Nanobody variants against ribonuclease VapC

The nanobody covers a mostly helical surface of the bacterial ribonuclease VapC, where aliphatic and aromatic side chains lie among alanines, threonines and several arginines. All structures and binding outcomes here come from computation, and none has been measured.

Target sequence: MLRTLDTNICSYVLRRRPAAMLERFAGLNRQQLWLSSIVAAELRFGAAKLASSRFTTAVEAWLAGFDVQAWPVQATEHYAHIRAKLERDGNIIGAMNLLIAAHALANDSVLVTNNAREFARVPGLAIEEWQLT

Starting nanobody: DVQLVESGGGLVQPGGSLRLSCAASGFTSSDYAMGWFRQAPGKEREFIGAINWSNGKTFYAISEKGRFTISRDNSKNTLYLQMNSLRPEDTAVYYCAKGKPFFVAVEEGYAYWGQGTLVTVSS

Predicted starting complex, target first:
Amino acid sequence: MLRTLDTNICSYVLRRRPAAMLERFAGLNRQQLWLSSIVAAELRFGAAKLASSRFTTAVEAWLAGFDVQAWPVQATEHYAHIRAKLERDGNIIGAMNLLIAAHALANDSVLVTNNAREFARVPGLAIEEWQLT
Amino acid sequence: DVQLVESGGGLVQPGGSLRLSCAASGFTSSDYAMGWFRQAPGKEREFIGAINWSNGKTFYAISEKGRFTISRDNSKNTLYLQMNSLRPEDTAVYYCAKGKPFFVAVEEGYAYWGQGTLVTVSS
């Protein structure tokens, strides 16, 4: 099954390099892992802000290990529907997380996150929660 | 047991070239990556580049400016680092490492390390 990671999972792995999480990645089919270009943009922003050659290299090596997919036109319909519903219900989520969720829906993908509470507000989104410990 | 032995280090003048070798033994699959790191005196260990052993694909640190080339010889189970146009700031102990084919740019992605070979670049 397809899996995509949110920005927070990626950032945590890159900064903390936790042994248990590295082992978890080793058990996954890497051809079924992908990242949204939105996640790539956020990670690259973090690298640009830190201005560290070492961290930039780690981010680029990380991204090179995944199928990084451009945010597609098909996600625009998911985004609009979800945003309208969440705003109507008073349950808005972060703008970048909304784009990531819409992309996951467009690909019929599971979203891996440590924040299932926020993403659970998105209708029809399959979520796999990973604890950061 | 997996063992990694670096060789080819030594003294070289600025502008010179060296080829480092890493002889690897004790593994039975090709589903791994091998990498080169270096550590200058008083500095943190620095990633140079890596190769995915199964497909031969290479990745280099952003700070590398095309002077170093990673290659392999599958028949000898040997990793190489060709270093050209060497500068005094390239003086360091050079390490090879072996790990899983993800996290190729970070030390934590590598379970096995060689003892290192010293490269000194000076007049």
């Amino acid at each position: 099954m397809l899996r995509t990671l949110d920005t927070n999972i990626c950032s945590y792995v890159l900064r903390r390099r936790p042994a248990a999480m590295l082992e978890r990645f080793a058990g996954l089919n890497r051809q079924q892992l992908w990242l949204s270009s939105i996640v790539a943009a956020e990670l690259r922003f973090g690298a640009a802000k830190l201005a560290s050659s070492r961290f930039t290299t780690a981010v680029e090596a990380w991204l090179a290990g995944f199928d990084v997919q451009a945010w597609p036109v098909q996600a625009t319909e998911h985004y609009a529907h979800i945003r309208a519903k969440l705003e109507r219900d008073g349950n808005i989520i972060g703008a970048m997380n909304l784009l990531i969720a819409a992309h996951a829906l467009a690909n019929d993908s599971v979203l891996v996150t440590n924040n299932a509470r926020e993403f659970a507000r998105v209708p029809g989104l399959a979520i796999e929660e990973w604890q950061l410990t | 047991d997996v063992q990694l032995v670096e060789s080819g280090g030594g003294l070289v003048q600025p502008g010179g070239s060296l080829r480092l070798s890493c002889a690897a033994s004790g593994f039975t699959s090709s589903d791994y990556a091998m990498g080169w790191f270096r550590q200058a005196p008083g500095k943190e260990r620095e990633f140079i580049g890596a190769i995915n052993w199964s497909n031969g694909k290479t990745f280099y640190a952003i700070s590398e400016k095309g002077r170093f080339t990673i290659s392999r010889d599958n028949s000898k189970n040997t990793l190489y680092l060709q270093m050209n146009s060497l500068r005094p700031e390239d003086t360091a102990v050079y390490y090879c490492a072996k790990g899983k084919p993800f996290f190729v740019a970070v030390e934590e992605g590598y379970a096995y390390w060689g003892q290192g070979t010293l490269v000194t670049v000076s007049s």

Numbering is sequential along each chain and follows no antibody scheme. Every edit is made to the nanobody, on the running best, which at first is the starting design.

Problem 1. F59 in CDR2 rests on target E60 and A61, and F103 in CDR3 meets target V13, L22 and W62. What do F59M and F103V do together?

Solution. The modelled interface deteriorates sharply, and the mutant has no reliable pose. Losing the rings probably removes hydrophobic packing, though the edits cannot be judged separately.

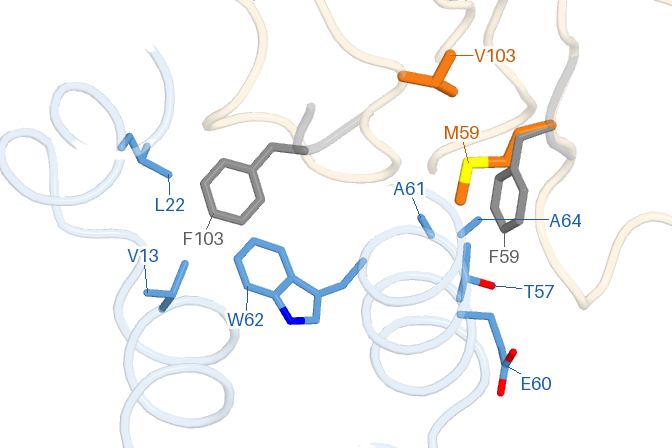
F59M and F103V overlaid on the earlier pose near target A61 and W62, with old side chains gray, new ones orange and target residues blue. Dashes in these pictures mark polar contacts in a single prediction; the text goes by what most predictions agree on, which may be fewer bonds.

Problem 2. Beside F103, nanobody V104 only grazes target A61. How does enlarging both, with F103W and V104L, turn out?

Solution. This mutant is inferior by the score, and its placement is uncertain. The extra bulk may fit poorly at either position.

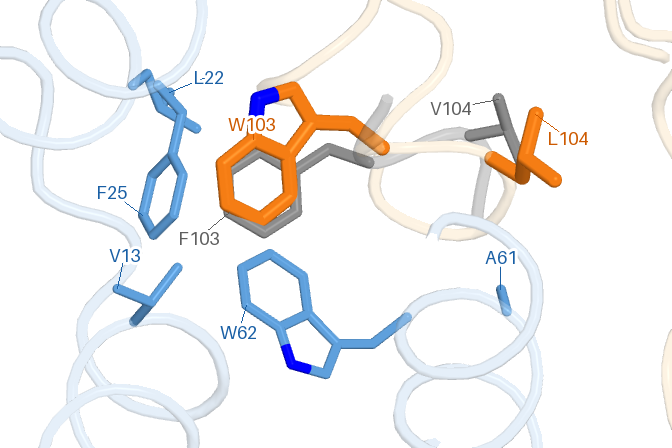
F103W and V104L near target L22, F25, A61 and W62.

Problem 3. V106 in CDR3 lies against target R17. What if V106T is paired with F103M, which faces target V13, L22 and W62?

Solution. The modelled interface deteriorates, leaving no dependable contacts to inspect. Flexible methionine may replace a flat ring imperfectly, or the threonine hydroxyl may be unwelcome.

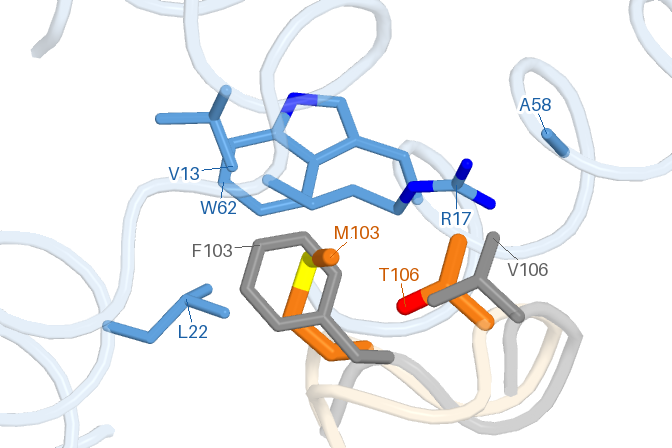
F103M and V106T near target V13, R17, L22 and W62.

Problem 4. K100 in CDR3 touches target A26, while F59 covers target E60 and A61. What follows from F59N with K100D?

Solution. By the score the pair is inferior, and the pose is unresolved. Either the lost ring or the reversed charge could be responsible.

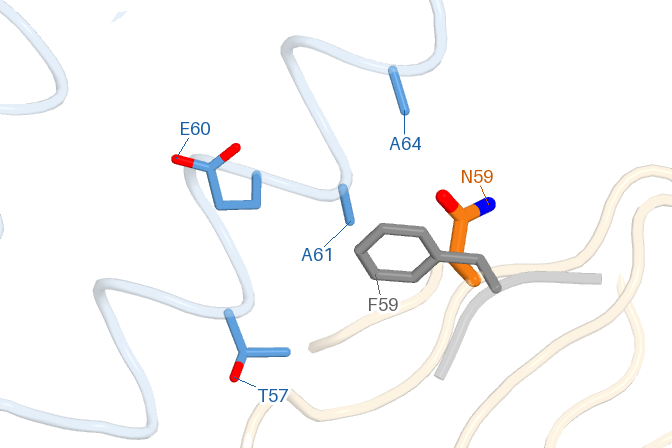
F59N near target T57, E60, A61 and A64.

Problem 5. E108 in CDR3 forms a salt bridge with target R17 and, like F103, touches target L22. How does E108R fare with F103V?

Solution. The mutant is far inferior by the score and cannot be placed reliably. Arginine might repel target R17, compounding any packing lost with the ring.

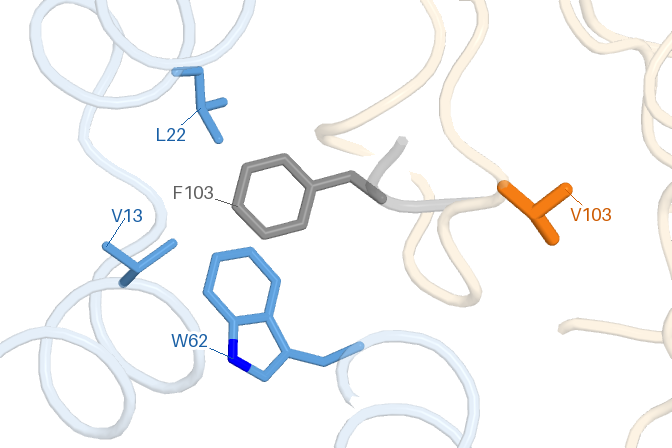
F103V overlaid on the earlier pose near target V13, L22 and W62.

Problem 6. F103Y adds just a hydroxyl to the ring facing target V13, L22 and W62. What happens?

Solution. The modelled interface deteriorates greatly, with no trustworthy pose. This edit acts alone, suggesting that the nonpolar patch lacks either room or a hydrogen-bond partner for the hydroxyl.

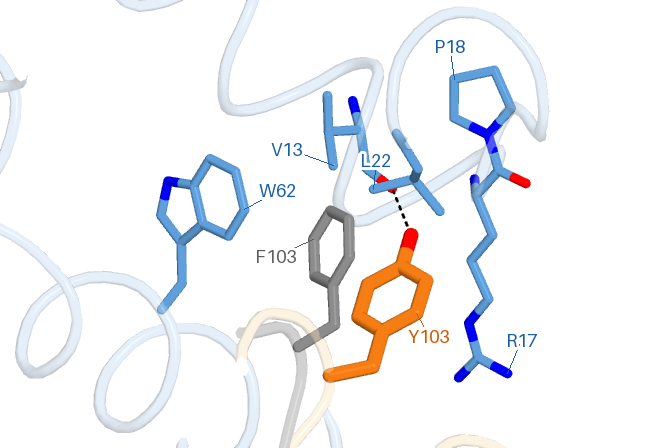
F103Y near target V13, R17, P18, L22 and W62.

Problem 7. F103V shortens the side chain on that same patch, and V106S shrinks the one against target R17. What is their joint effect?

Solution. The result is far inferior by the score, and its geometry is uncertain. Both edits remove nonpolar surface, a plausible cause.

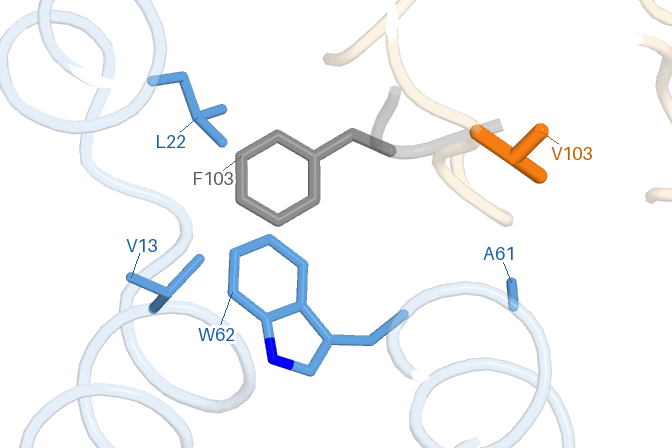
F103V near target V13, L22, A61 and W62.

Problem 8. F103K swaps the ring beside target V13, L22 and W62 for a long, charged chain. How does it compare?

Solution. The modelled interface deteriorates severely, and no firm pose emerges. Burying a charge among these side chains is probably costly.

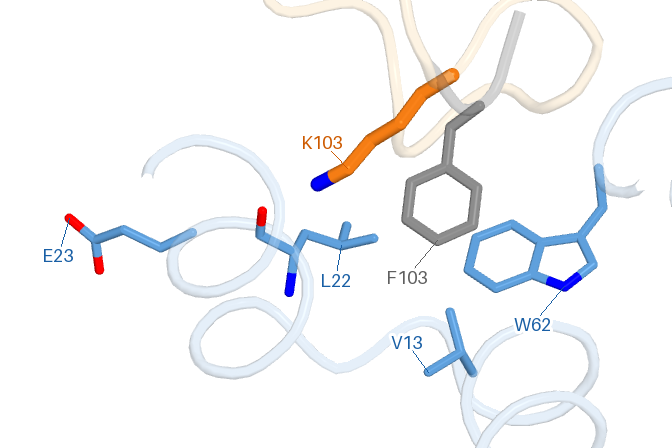
F103K overlaid on the earlier pose near target V13, L22, E23 and W62.

Problem 9. N52 in CDR2 makes no consistent contact with the target. What does N52F do?

Solution. The modelled interface improves, and this mutant becomes the running best. F52 lies on target A64 and G65, whose small size probably lets a ring settle close to the helix.

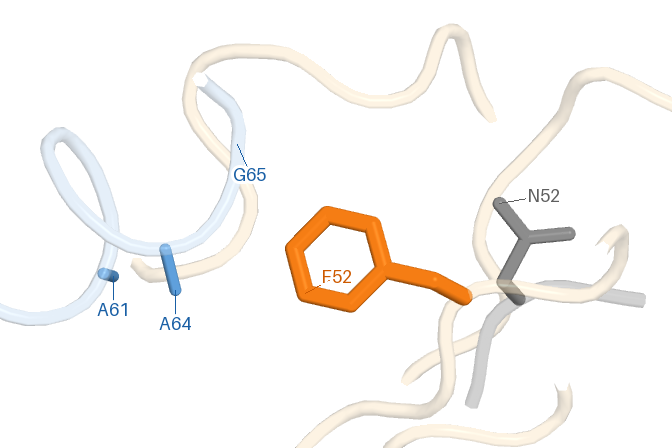
N52F near target A61, A64 and G65.

Problem 10. In the running best, F102 in CDR3 sits among target F25, R30, L33 and F66, and E108 pairs with target R17. What comes of F102G with E108G?

Solution. By the score this is far inferior, with no credible pose. Glycine can supply neither the packing nor the salt bridge, and it may also loosen the loop.

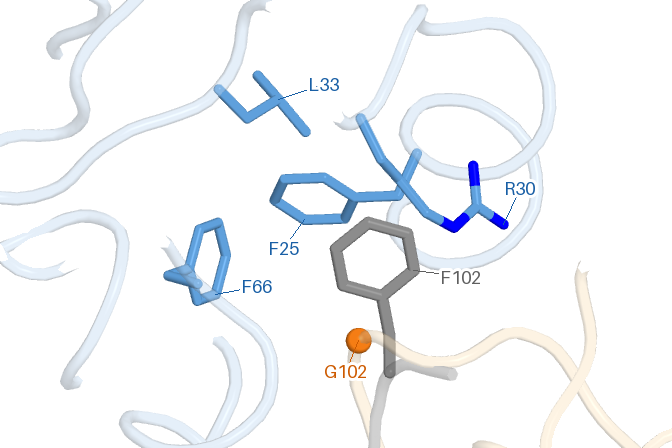
F102G near target F25, R30, L33 and F66.

Problem 11. F52 covers target A64 and G65, and F103 now reaches target F25 as well as V13, L22 and W62. How do F52N and F103V fare?

Solution. The modelled interface deteriorates steeply, and the placement is unreliable. F52N undoes the earlier gain, while valine probably underfills the hydrophobic patch.

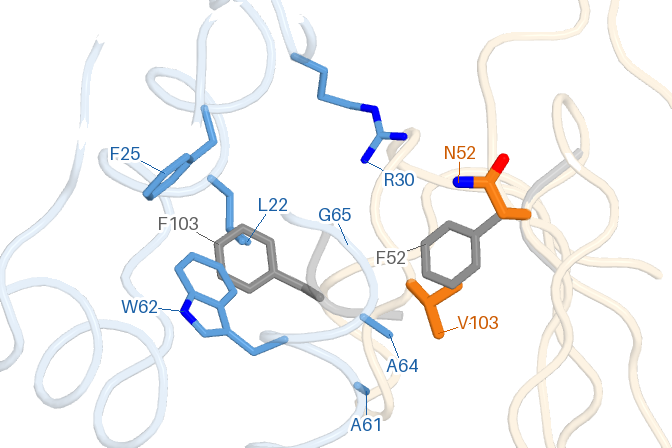
F52N and F103V overlaid on the earlier pose near target F25, W62, A64 and G65.

Problem 12. F59 lies along target T57, E60 and A61, on the helix where F52 meets target A64 and G65. What about F52T with F59R?

Solution. The mutant is far inferior by the score and lacks a dependable pose. Polar replacements presumably cover this helix less well than the rings do.

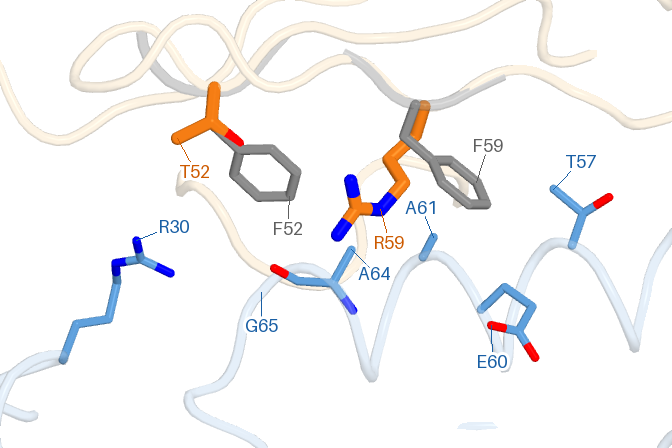
F52T and F59R overlaid on the earlier pose near target E60, A61, A64 and G65.

Problem 13. K57 in CDR2 has no stable target partner, while P101 in CDR3 rests against target R30 and makes a backbone hydrogen bond to it. What do K57R and P101L yield?

Solution. The modelled interface deteriorates. Nanobody R57 touches target A64 and hydrogen-bonds to its backbone, and L101 still meets target R30. However, the hydrogen bond to R30 disappears, as does the salt bridge to it from nanobody D31. Those losses seem to outweigh the gains.

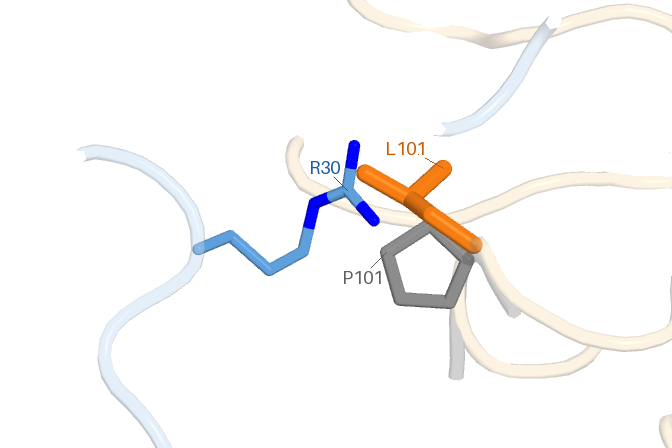
P101L beside target R30.

Problem 14. What if that proline against target R30 is changed on its own, by P101S?

Solution. It is inferior by the score. S101 merely brushes target R30, without the backbone hydrogen bond. Proline's rigidity may hold the loop in position, which would also fit the leucine result.

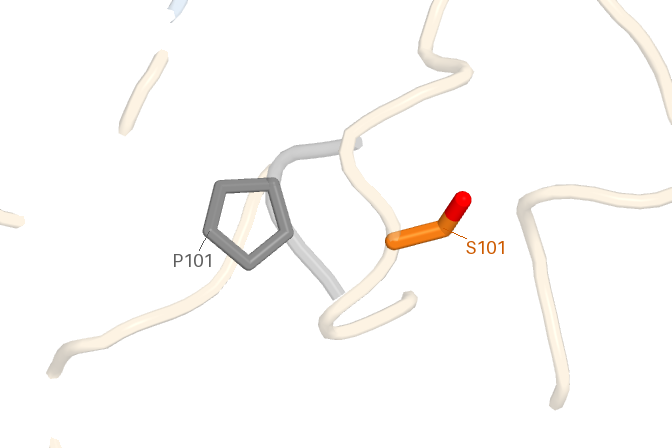
P101S, with the earlier nanobody overlaid on the new pose.

Problem 15. F102G alone removes the ring contacting target F25, R30, L33 and F66. What is the outcome?

Solution. The modelled interface deteriorates greatly, and the pose becomes uncertain. F102 therefore matters even with nanobody E108 intact, probably through its packing and perhaps through loop shape.

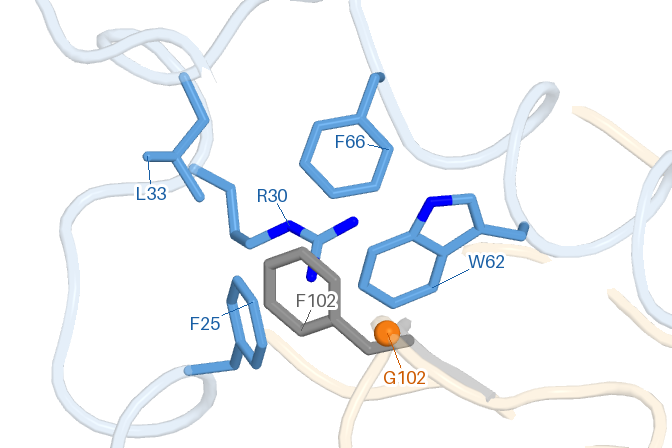
F102G near target F25, R30, L33, W62 and F66.

Problem 16. F59G removes the ring lying along target T57, E60 and A61. How does this mutant rank?

Solution. It is inferior by the score, and G59 keeps no lasting target contact. The penalty is smaller than for F102G, suggesting that this ring has a supporting role.

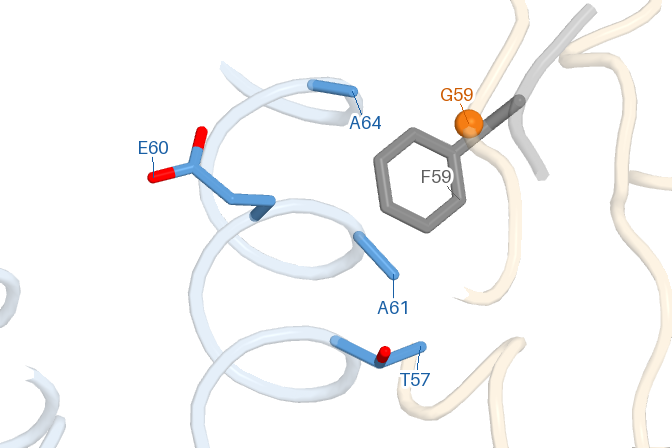
F59G near target T57, E60, A61 and A64.

Problem 17. In CDR3, A105 touches target T57 and V106 touches target R17. What results from A105S with V106F?

Solution. The modelled interface improves greatly, and both edits join the running best. F106 spans target R17 and A58, while S105 skims target T57, A58 and A61. Elsewhere, nanobody S54 gains a hydrogen bond to target R30, nanobody K57 gains one to the backbone of target A64, and nanobody F103 reaches target R17. Nanobody V104 loses its packing against target A61. The added ring may help seat the loop, but neither edit is tested alone.

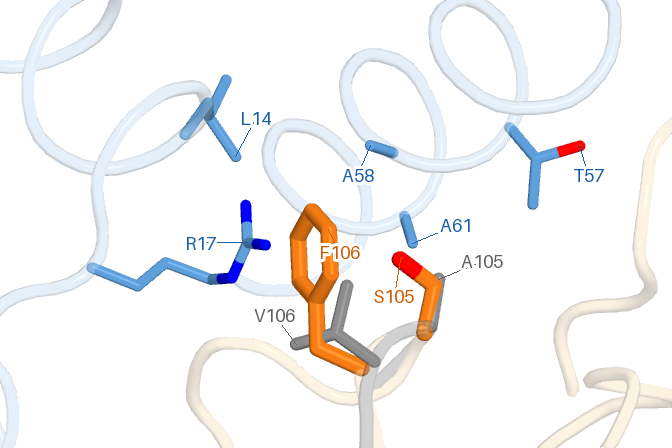
A105S and V106F near target L14, R17, T57, A58 and A61.

The overall best carries N52F, A105S and V106F. It is far superior to the start by the score, and its interface is predicted with confidence.

Final nanobody: DVQLVESGGGLVQPGGSLRLSCAASGFTSSDYAMGWFRQAPGKEREFIGAIFWSNGKTFYAISEKGRFTISRDNSKNTLYLQMNSLRPEDTAVYYCAKGKPFFVSFEEGYAYWGQGTLVTVSS

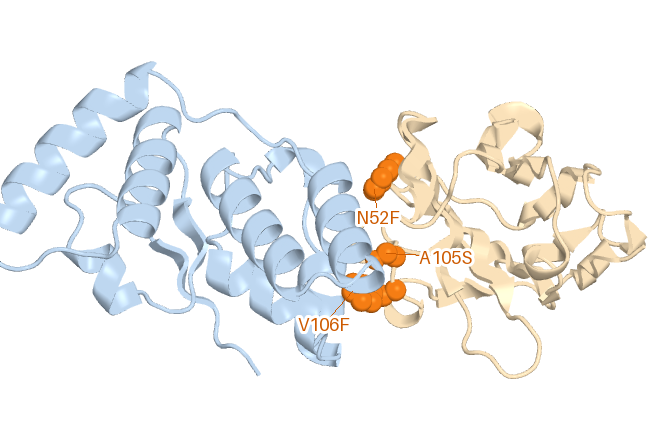
The final complex, with the target pale blue, the nanobody pale orange and side chains that differ from the start as orange spheres.

Against this target, the predictions favor a nanobody rich in phenylalanine. In CDR3, F103 covers target V13, L22, F25 and W62, and F102 covers target F25, R30, L33 and F66. In CDR2, F52 and F59 lie along the target helix from T57 to G65. F106, accompanied by S105, extends the packing across target R17 and A58.

Around these rings, the favored design keeps P101 beside target R30 and pairs its acidic D31, E44 and E108 with target R30, R54 and R17, respectively, although no mutant isolates those salt bridges. The predictions argue against shrinking the rings, placing a hydroxyl or charge at nanobody position 103, or replacing the proline at 101.